# Reshaping a nanobody against a Kouleothrix virulence factor domain-containing protein

Target, a virulence factor domain-containing protein from Kouleothrix: MASYQIMYWADIPVQVRAKGAGGRAKALLPERFQEAVDLAAMSVGWIGSDEYTNAYHWGSEQERDGTAQEVVDAVVAEIEAQHPRVDWRATVNTIRAATETGG

Starting nanobody, numbered sequentially along the chain: QVKLEESGGGLVQAGGSLRLSCAASGRTDSLYFMGWFRQTPGKERELVAAISTKDGSTHYADSVKGRFTISRDNAKSTVYLQMNSLKPEDTAVYYCAARDKLLNKAYWGPGTQVTVSS

Predicted complex (target, then binder):
């Protein structure tokens, strides 16, 4: 049994970490996820700003059977399968809708 | 510091072609990807095309797929946008952009006007 979290930039996953049996583990998602983050950030003008940095956050803790490393590997594999492409344009649309109501 | 300079914009009839160039100068070895964004007055800027400096992978807006091609000269820090089958809705200021992976920075060129008349 291990507890895990997914790190997001806005709604784009970028990292998984876990703790429990076997200690601690973490892994980055494949580079295409960070590429998607940066394309979204350039589109909304957040590169080099507090908004870029503040968009990183850890999601809720969840539990899964296995060691920390097994859980990280499994969760990364599931996220990859769910995102054959990363829909960063949807992320941009969400960000713009939120800033319109604040603006 | 990185400086981006665009060229190749202008006026063209619908159905025509243009080729944009963007030369990057300065400290360019840490650029992550380069590409083109466009903007019309009163609208948000949007990605047109980008190319990774790491593996050459490309990204295109759906509205330009099949018509526009981004390419990169590996010996030079220069990217090109070949724009074919131009439509009036492609009219915009086109900005070259680059993302620096070591410095949390994006660089933008001054922009070049593309005008497509019907």
């Amino acid at each position: 049994m291990a507890s895990y979290q997914i790190m997001y930039w806005a709604d784009i996953p970028v990292q998984v970490r876990a703790k429990g049996a076997g200690g601690r583990a973490k892994a980055l998602l494949p580079e295409r996820f960070q590429e998607a983050v940066d394309l979204a950030a350039m589109s909304v003008g957040w590169i080099g700003s507090d908004e870029y940095t503040n968009a990183y956050h850890w999601g809720s803790e969840q539990e899964r059977d296995g060691t920390a490393q097994e859980v990280v590997d499994a969760v990364v594999a599931e996220i990859e399968a769910q995102h054959p492409r990363v829909d960063w344009r949807a992320t941009v649309n969400t960000i713009r809708a939120a800033t319109e109501t604040g603006g | 510091q990185v400086k981006l300079e665009e060229s190749g914009g202008g006026l063209v009839q619908a159905g025509g072609s243009l080729r944009l160039s963007c030369a990057a100068s300065g400290r360019t070895d840490s650029l992550y990807f380069m590409g083109w964004f466009r903007q019309t007055p009163g609208k948000e800027r949007e990605l047109v095309a980008a190319i990774s400096t790491k593996d050459g992978s490309t990204h295109y807006a759906d509205s330009v797929k099949g018509r526009f091609t981004i390419s990169r000269d590996n010996a030079k820090s220069t990217v090109y946008l070949q724009m074919n089958s131009l439509k009036p809705e492609d009219t915009a200021v086109y900005y070259c952009a680059a993302r620096d992976k070591l410095l949390n920075k994006a660089y933008w060129g001054p922009g070049t006007q593309v005008t497509v008349s019907s």

Every structure and outcome here is a computational prediction about the binding interface, not a measurement.

## 1. N104Q

Would the N104Q mutant bind the target better or worse than the starting nanobody? Worse, by prediction. In the binder's CDR3 loop, N104 rests against target Y52. Glutamine keeps the amide but carries it one carbon farther out, and the mutant cannot be placed reliably on the target. Side-chain length may matter here, and the starting design remains the running best.

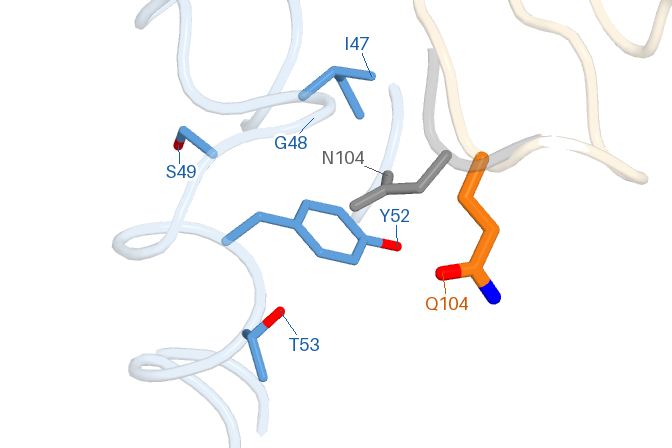
N104Q, with the old side chain in gray, the new one in orange, and target I47, G48, S49, Y52 and T53 in blue. Here and below, any dashes link polar atoms that lie close in one sampled model; the discussion ignores those that don't recur across predictions.

## 2. R99D and N104D

Do R99D and N104D together favor or disfavor binding? They strongly disfavor predicted binding. Binder R99, in CDR3, forms a salt bridge with target D38, hydrogen-bonds to target Y52 and lies against target I47. With aspartate there and at 104, no dependable binding mode emerges. A negative charge facing D38 plausibly turns attraction into repulsion, though the loss of N104 may share the blame.

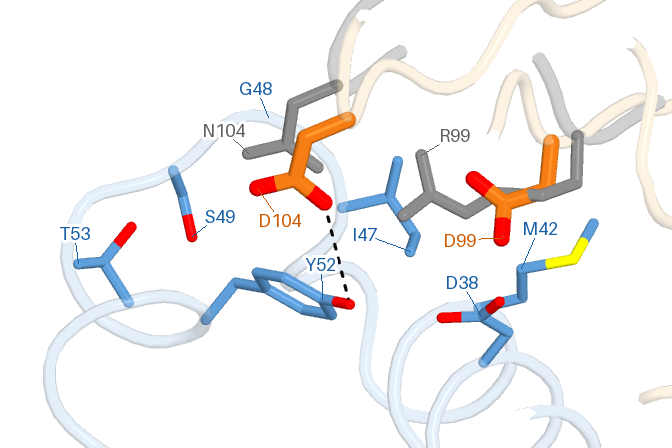
R99D and N104D near target D38, M42, I47 and Y52.

## 3. A97L and A98D

What happens to predicted affinity with A97L and A98D? It falls steeply. Both alanines sit at the start of CDR3 and only graze target M42, and the mutant's position on the target is uncertain. The base of the loop may have little room for bulk or charge, but the two replacements cannot be judged separately.

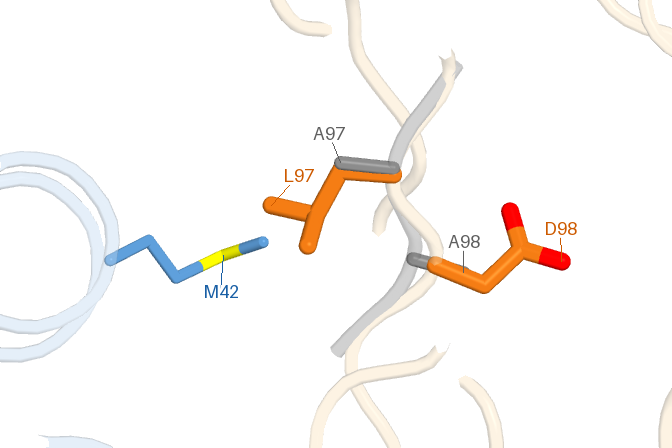
A97L and A98D near target M42, with the mutant laid onto the earlier design's pose.

## 4. K101R

Is the K101R mutant going to bind worse? No, it is predicted to bind better. The CDR3 lysine has no lasting partner, whereas arginine forms salt bridges with target E31 and D38 and leans on target Q34. Binder R99 also gains contact with target M42.

The charge is unchanged, so the likely advantage is geometry: arginine's longer reach and broad guanidinium group suit acids spaced along one face of a helix. K101R is carried forward in the running best.

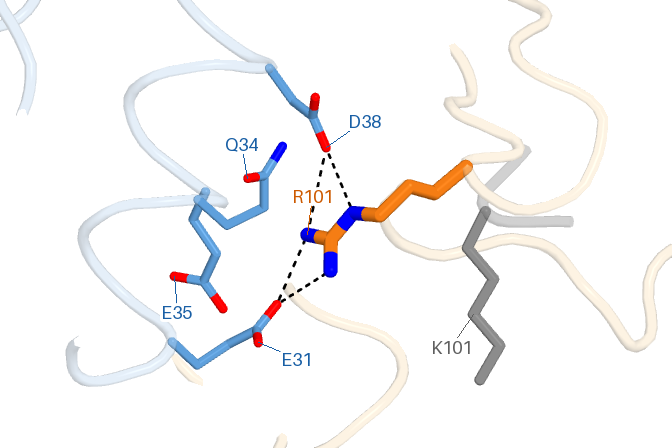
K101R beside target E31, Q34, E35 and D38.

## 5. A106L

Is A106L enhancing, neutral or detrimental? Strongly detrimental to modelled affinity. A106, in CDR3, sits against target I47. Leucine would seem a natural partner for that nonpolar side chain, yet the mutant finds no convincing placement. Perhaps the extra volume is hard to accommodate in this particular sequence.

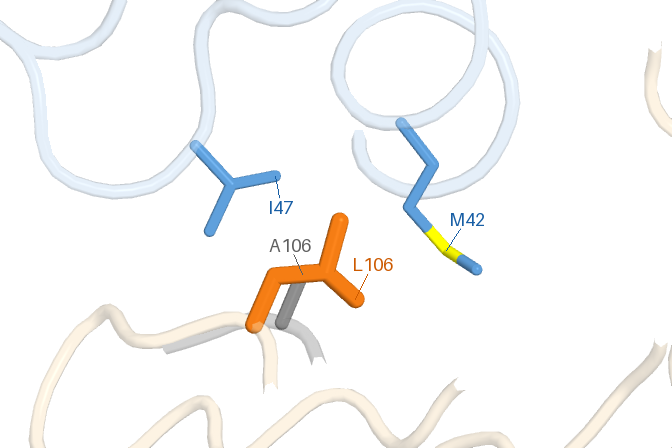
A106L beside target M42 and I47.

## 6. A97I and R101Q

What is the call on A97I with R101Q: keep, cut or indifferent? Cut, because predicted binding is far worse. Glutamine lacks the charge behind R101's salt bridges to target E31 and D38, while isoleucine adds a branched side chain where alanine just brushes target M42. Either could explain why the complex is no longer predicted with confidence.

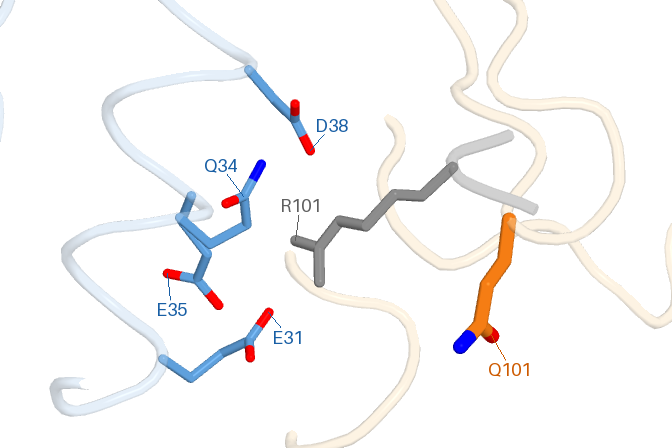
R101Q near target E31, Q34, E35 and D38, with the mutant laid onto the earlier design's pose.

## 7. N104Q with R101 in place

Would N104Q bind better or worse than the running best, now that R101 is present? Far worse, according to the prediction. Where asparagine sits firmly against target Y52, glutamine only skims target I47, G48 and Y52. The longer amide apparently fits this corner poorly, even with R101 in the loop.

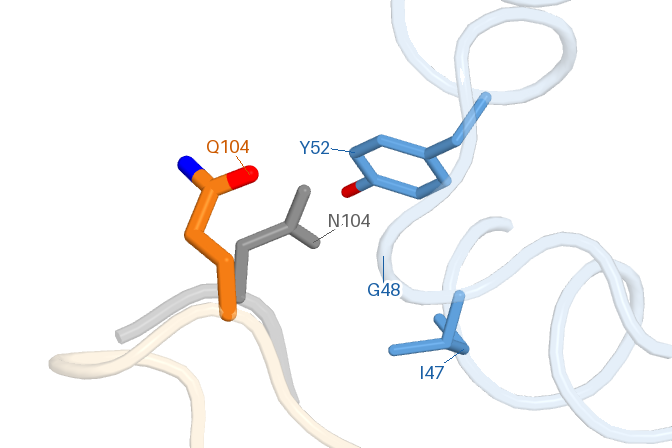
N104Q beside target I47, G48 and Y52.

## 8. D55G

Does D55G favor or disfavor binding? It does neither, as computed. D55, in CDR2, lies close to the similarly charged target E35, and glycine removes that pairing without making a stable contact of its own. The repulsion may be mild, or added flexibility may offset the relief. The running best keeps D55.

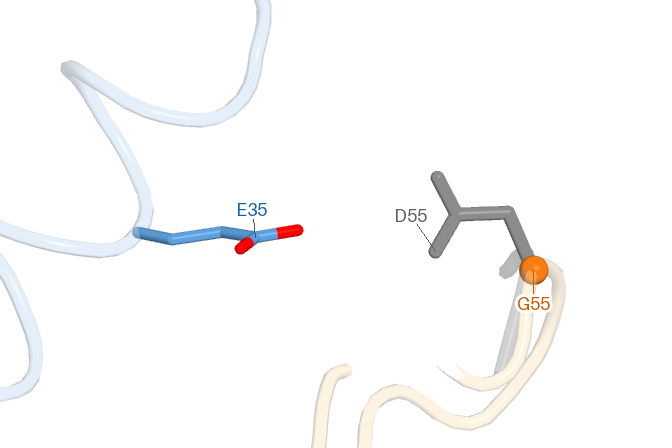
D55G near target E35.

## 9. A97V

How does predicted affinity respond to A97V? It falls. Valine, like alanine, makes only glancing contact with target M42, and binder framework residue W108 loses its own contact with that methionine. The larger side chain seems to disturb a neighbor while adding nothing itself, which fits the poor showing of the pairs containing leucine or isoleucine at 97.

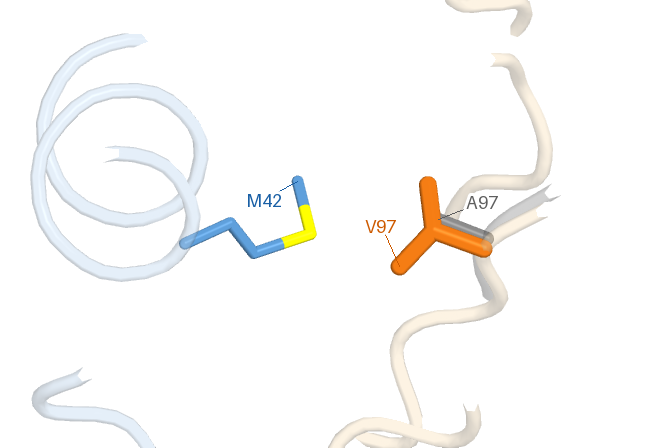
A97V near target M42.

## 10. F33Y and S57D

Will the mutant with F33Y and S57D bind worse? Yes, it is expected to. F33, in CDR1, lies across target D38, L39 and M42, but tyrosine retains only D38. In CDR2, aspartate brings a negative charge near target E35, which serine scarcely reached. A hydroxyl on a nonpolar patch and an acid beside an acid are both plausible costs, and this mutant does not separate them.

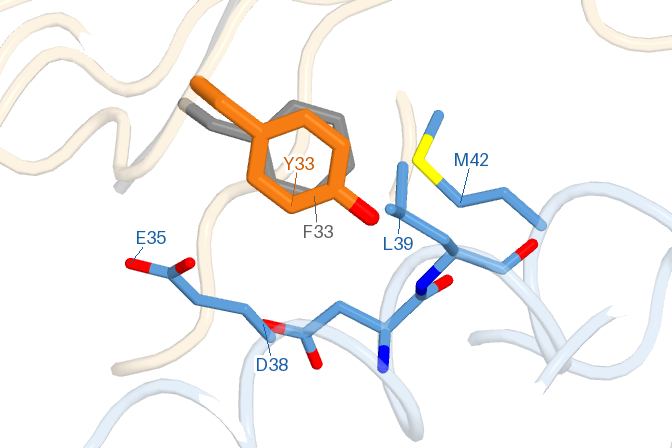
F33Y beside target E35, D38, L39 and M42.

## 11. N104M

How should we classify N104M: enhancing, neutral or detrimental? Detrimental, with a large predicted loss. Methionine might be expected to suit the ring of target Y52, asparagine's partner, but the mutant has no well-defined bound arrangement. Taken with glutamine, this suggests that the position needs asparagine's particular combination of compactness and polarity.

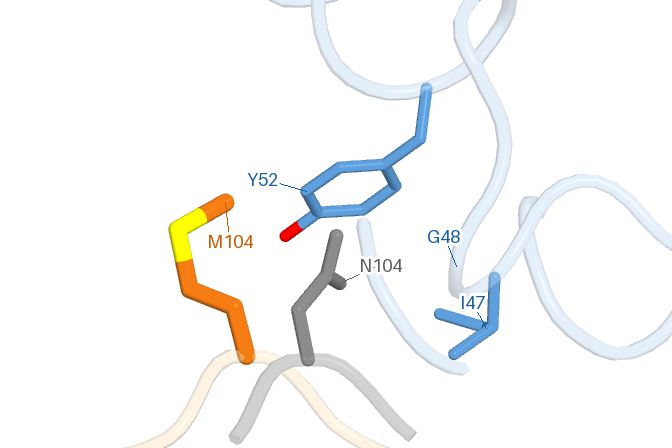
N104M beside target I47, G48 and Y52.

## 12. Y32V and A106L

Should we keep Y32V with A106L, cut the pair, or be indifferent? Keep it, because predicted binding improves. In CDR1, Y32 lay against target E35, whereas valine just grazes target D38. L106 holds on to target I47 and also reaches target M42. Elsewhere, binder F33 gains contact with target E35, and binder K65 comes near the like-charged target R89. Binder F37 and E44 let go of target S43 and R96 respectively, and E44 is no longer near the acidic target E100.

A106L alone fared far worse on the same background, so its effect depends on position 32. One reading is that the smaller valine lets the binder settle so that leucine fits, though Y32V is untested alone. Both replacements join the running best.

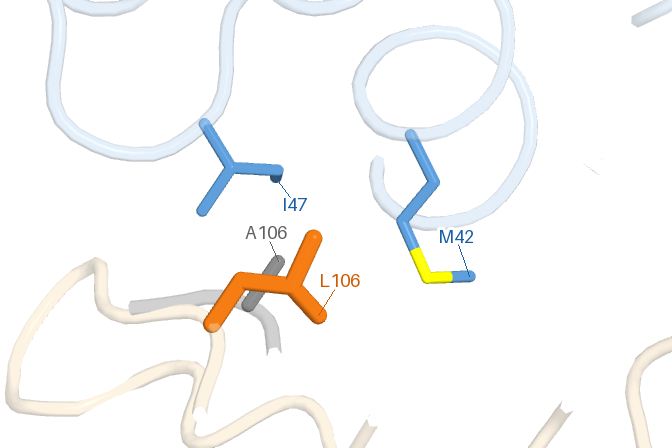
A106L in the double mutant, beside target M42 and I47.

## 13. R99I

Would R99I bind better or worse than the running best? The prediction is far worse. Isoleucine could in principle pack against target I47, but it can supply neither arginine's salt bridge to target D38 nor its hydrogen bond to target Y52. No trustworthy pose results, suggesting that nonpolar bulk is not enough here.

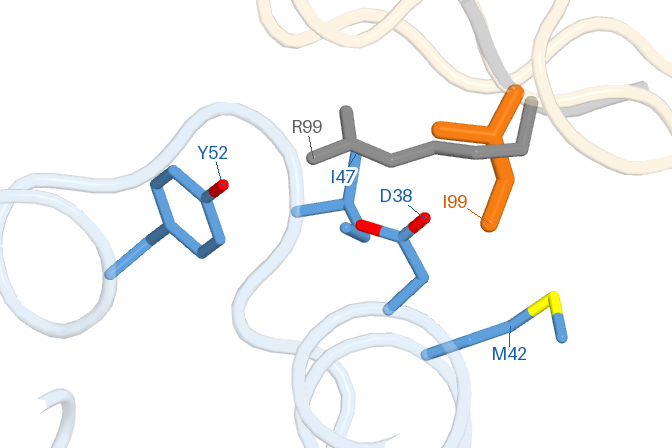
R99I among target D38, M42, I47 and Y52.

## 14. F33I and R99K

Do F33I and R99K favor or disfavor binding? They disfavor it in the model. I33 keeps phenylalanine's contacts with target E35, D38, L39 and M42. K99 still bridges to target D38 and touches target I47, but the hydrogen bond to target Y52 is gone.

Binder R101 also loses its hold on target E31, Q34 and D38, while binder N104 gains packing against target G48 and a hydrogen bond to the backbone of target S49. The lost polar contacts probably outweigh those gains, though neither replacement can be singled out as the cause.

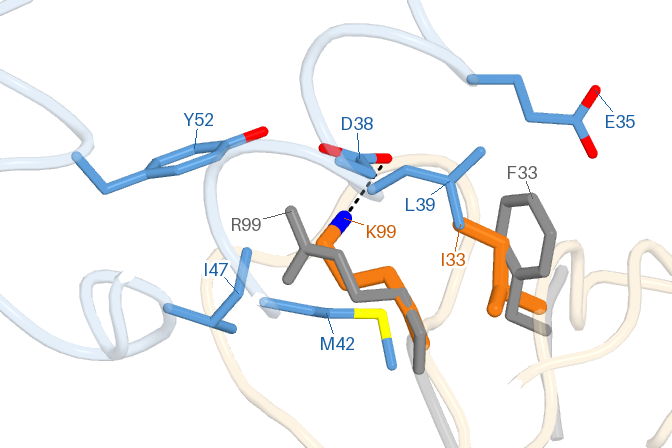
F33I and R99K with target E35, D38, L39, M42, I47 and Y52.

## 15. R101L and N104I

Where does predicted affinity go with R101L and N104I? It drops sharply. In the running best, R101 pairs with target E31 and D38, while N104 rests on target Y52 and hydrogen-bonds to the backbone of target G48. Hydrocarbon side chains cannot reproduce those polar interactions, which may be why the mutant has no reliable placement.

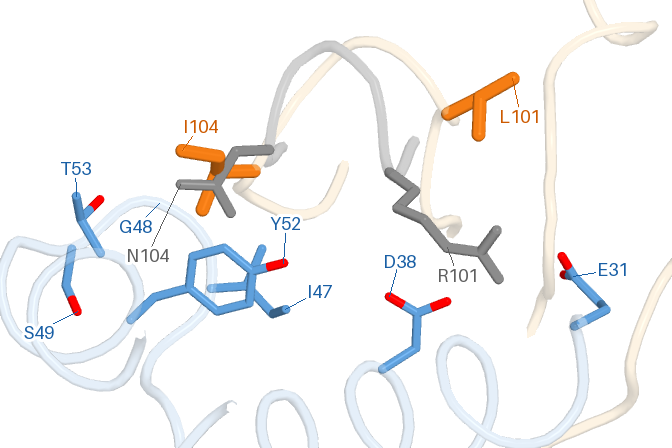
R101L and N104I near target E31, D38, G48 and Y52, with the mutant laid onto the earlier design's pose.

## 16. F33L and T58P

Is the mutant with F33L and T58P going to bind worse? No, its predicted binding is better. L33 keeps contact with target E35 and L39 but gives up D38 and M42. Position 58, in CDR2, has no consistent target contact as either threonine or proline, yet neighboring binder H59 gains a hydrogen bond to target E35.

Proline may steady the backbone, or leucine may allow a closer approach; the contacts alone do not settle it. Both replacements enter the running best.

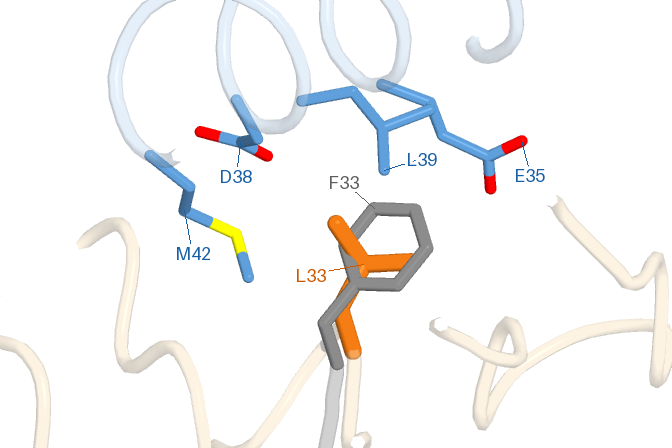
F33L beside target E35, D38, L39 and M42.

## 17. K54S and R101L

Are K54S and R101L together enhancing, neutral or detrimental? Detrimental to computed affinity. K54, in CDR2, lies against target E31 and forms a salt bridge with it, where serine offers only a hydrogen bond. L101 still touches target Q34 but loses the salt bridges to target E31 and D38, and binder N104 loses its bond to the backbone of target G48. Removing positive charge opposite this acidic helix is the likely cost, and neither replacement is kept.

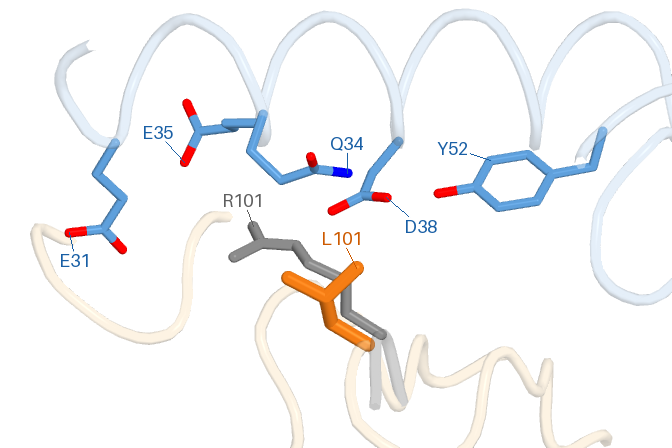
R101L with target E31, Q34, E35, D38 and Y52.

## What this target wants from a binder

The best design overall carries Y32V, F33L, T58P, K101R and A106L. Its interface is confidently modelled, and it is predicted to bind far better than the starting nanobody.

Final sequence: QVKLEESGGGLVQAGGSLRLSCAASGRTDSLVLMGWFRQTPGKERELVAAISTKDGSPHYADSVKGRFTISRDNAKSTVYLQMNSLKPEDTAVYYCAARDRLLNKLYWGPGTQVTVSS

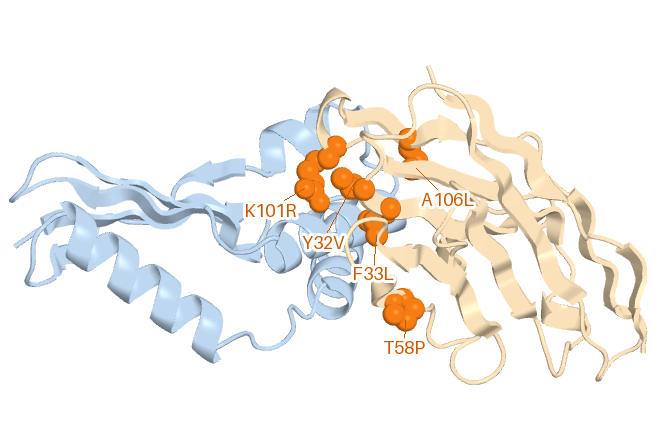
The whole final complex, with the target in pale blue, the binder in pale orange and the side chains that differ from the start as orange spheres.

The predictions favor positive charge facing the target's acidic helix. Arginine at binder position 101 spans target E31 and D38, and is the only replacement to bring a gain on its own. Arginine at 99 links target D38 and Y52, and lysine at 54 pairs with target E31. Binder S52 and H59 supply hydrogen bonds to target E35, while position 104 favors asparagine against target Y52 and the G48 backbone.

For the target's nonpolar surface, the predictions favor hydrophobic side chains in the proper company. Leucine at binder 106 covers target M42 and I47, but helps only alongside V32. Leucine at 33 meets target L39, and was tested only with P58. Binder framework residues F37 and L47 rest against target M42 and W88 respectively.

The predictions argue against enlarging binder A97, swapping N104 for a longer side chain, or giving up either arginine at 99 and 101. New acidic residues along this interface also look unpromising, although each was tried only as part of a pair.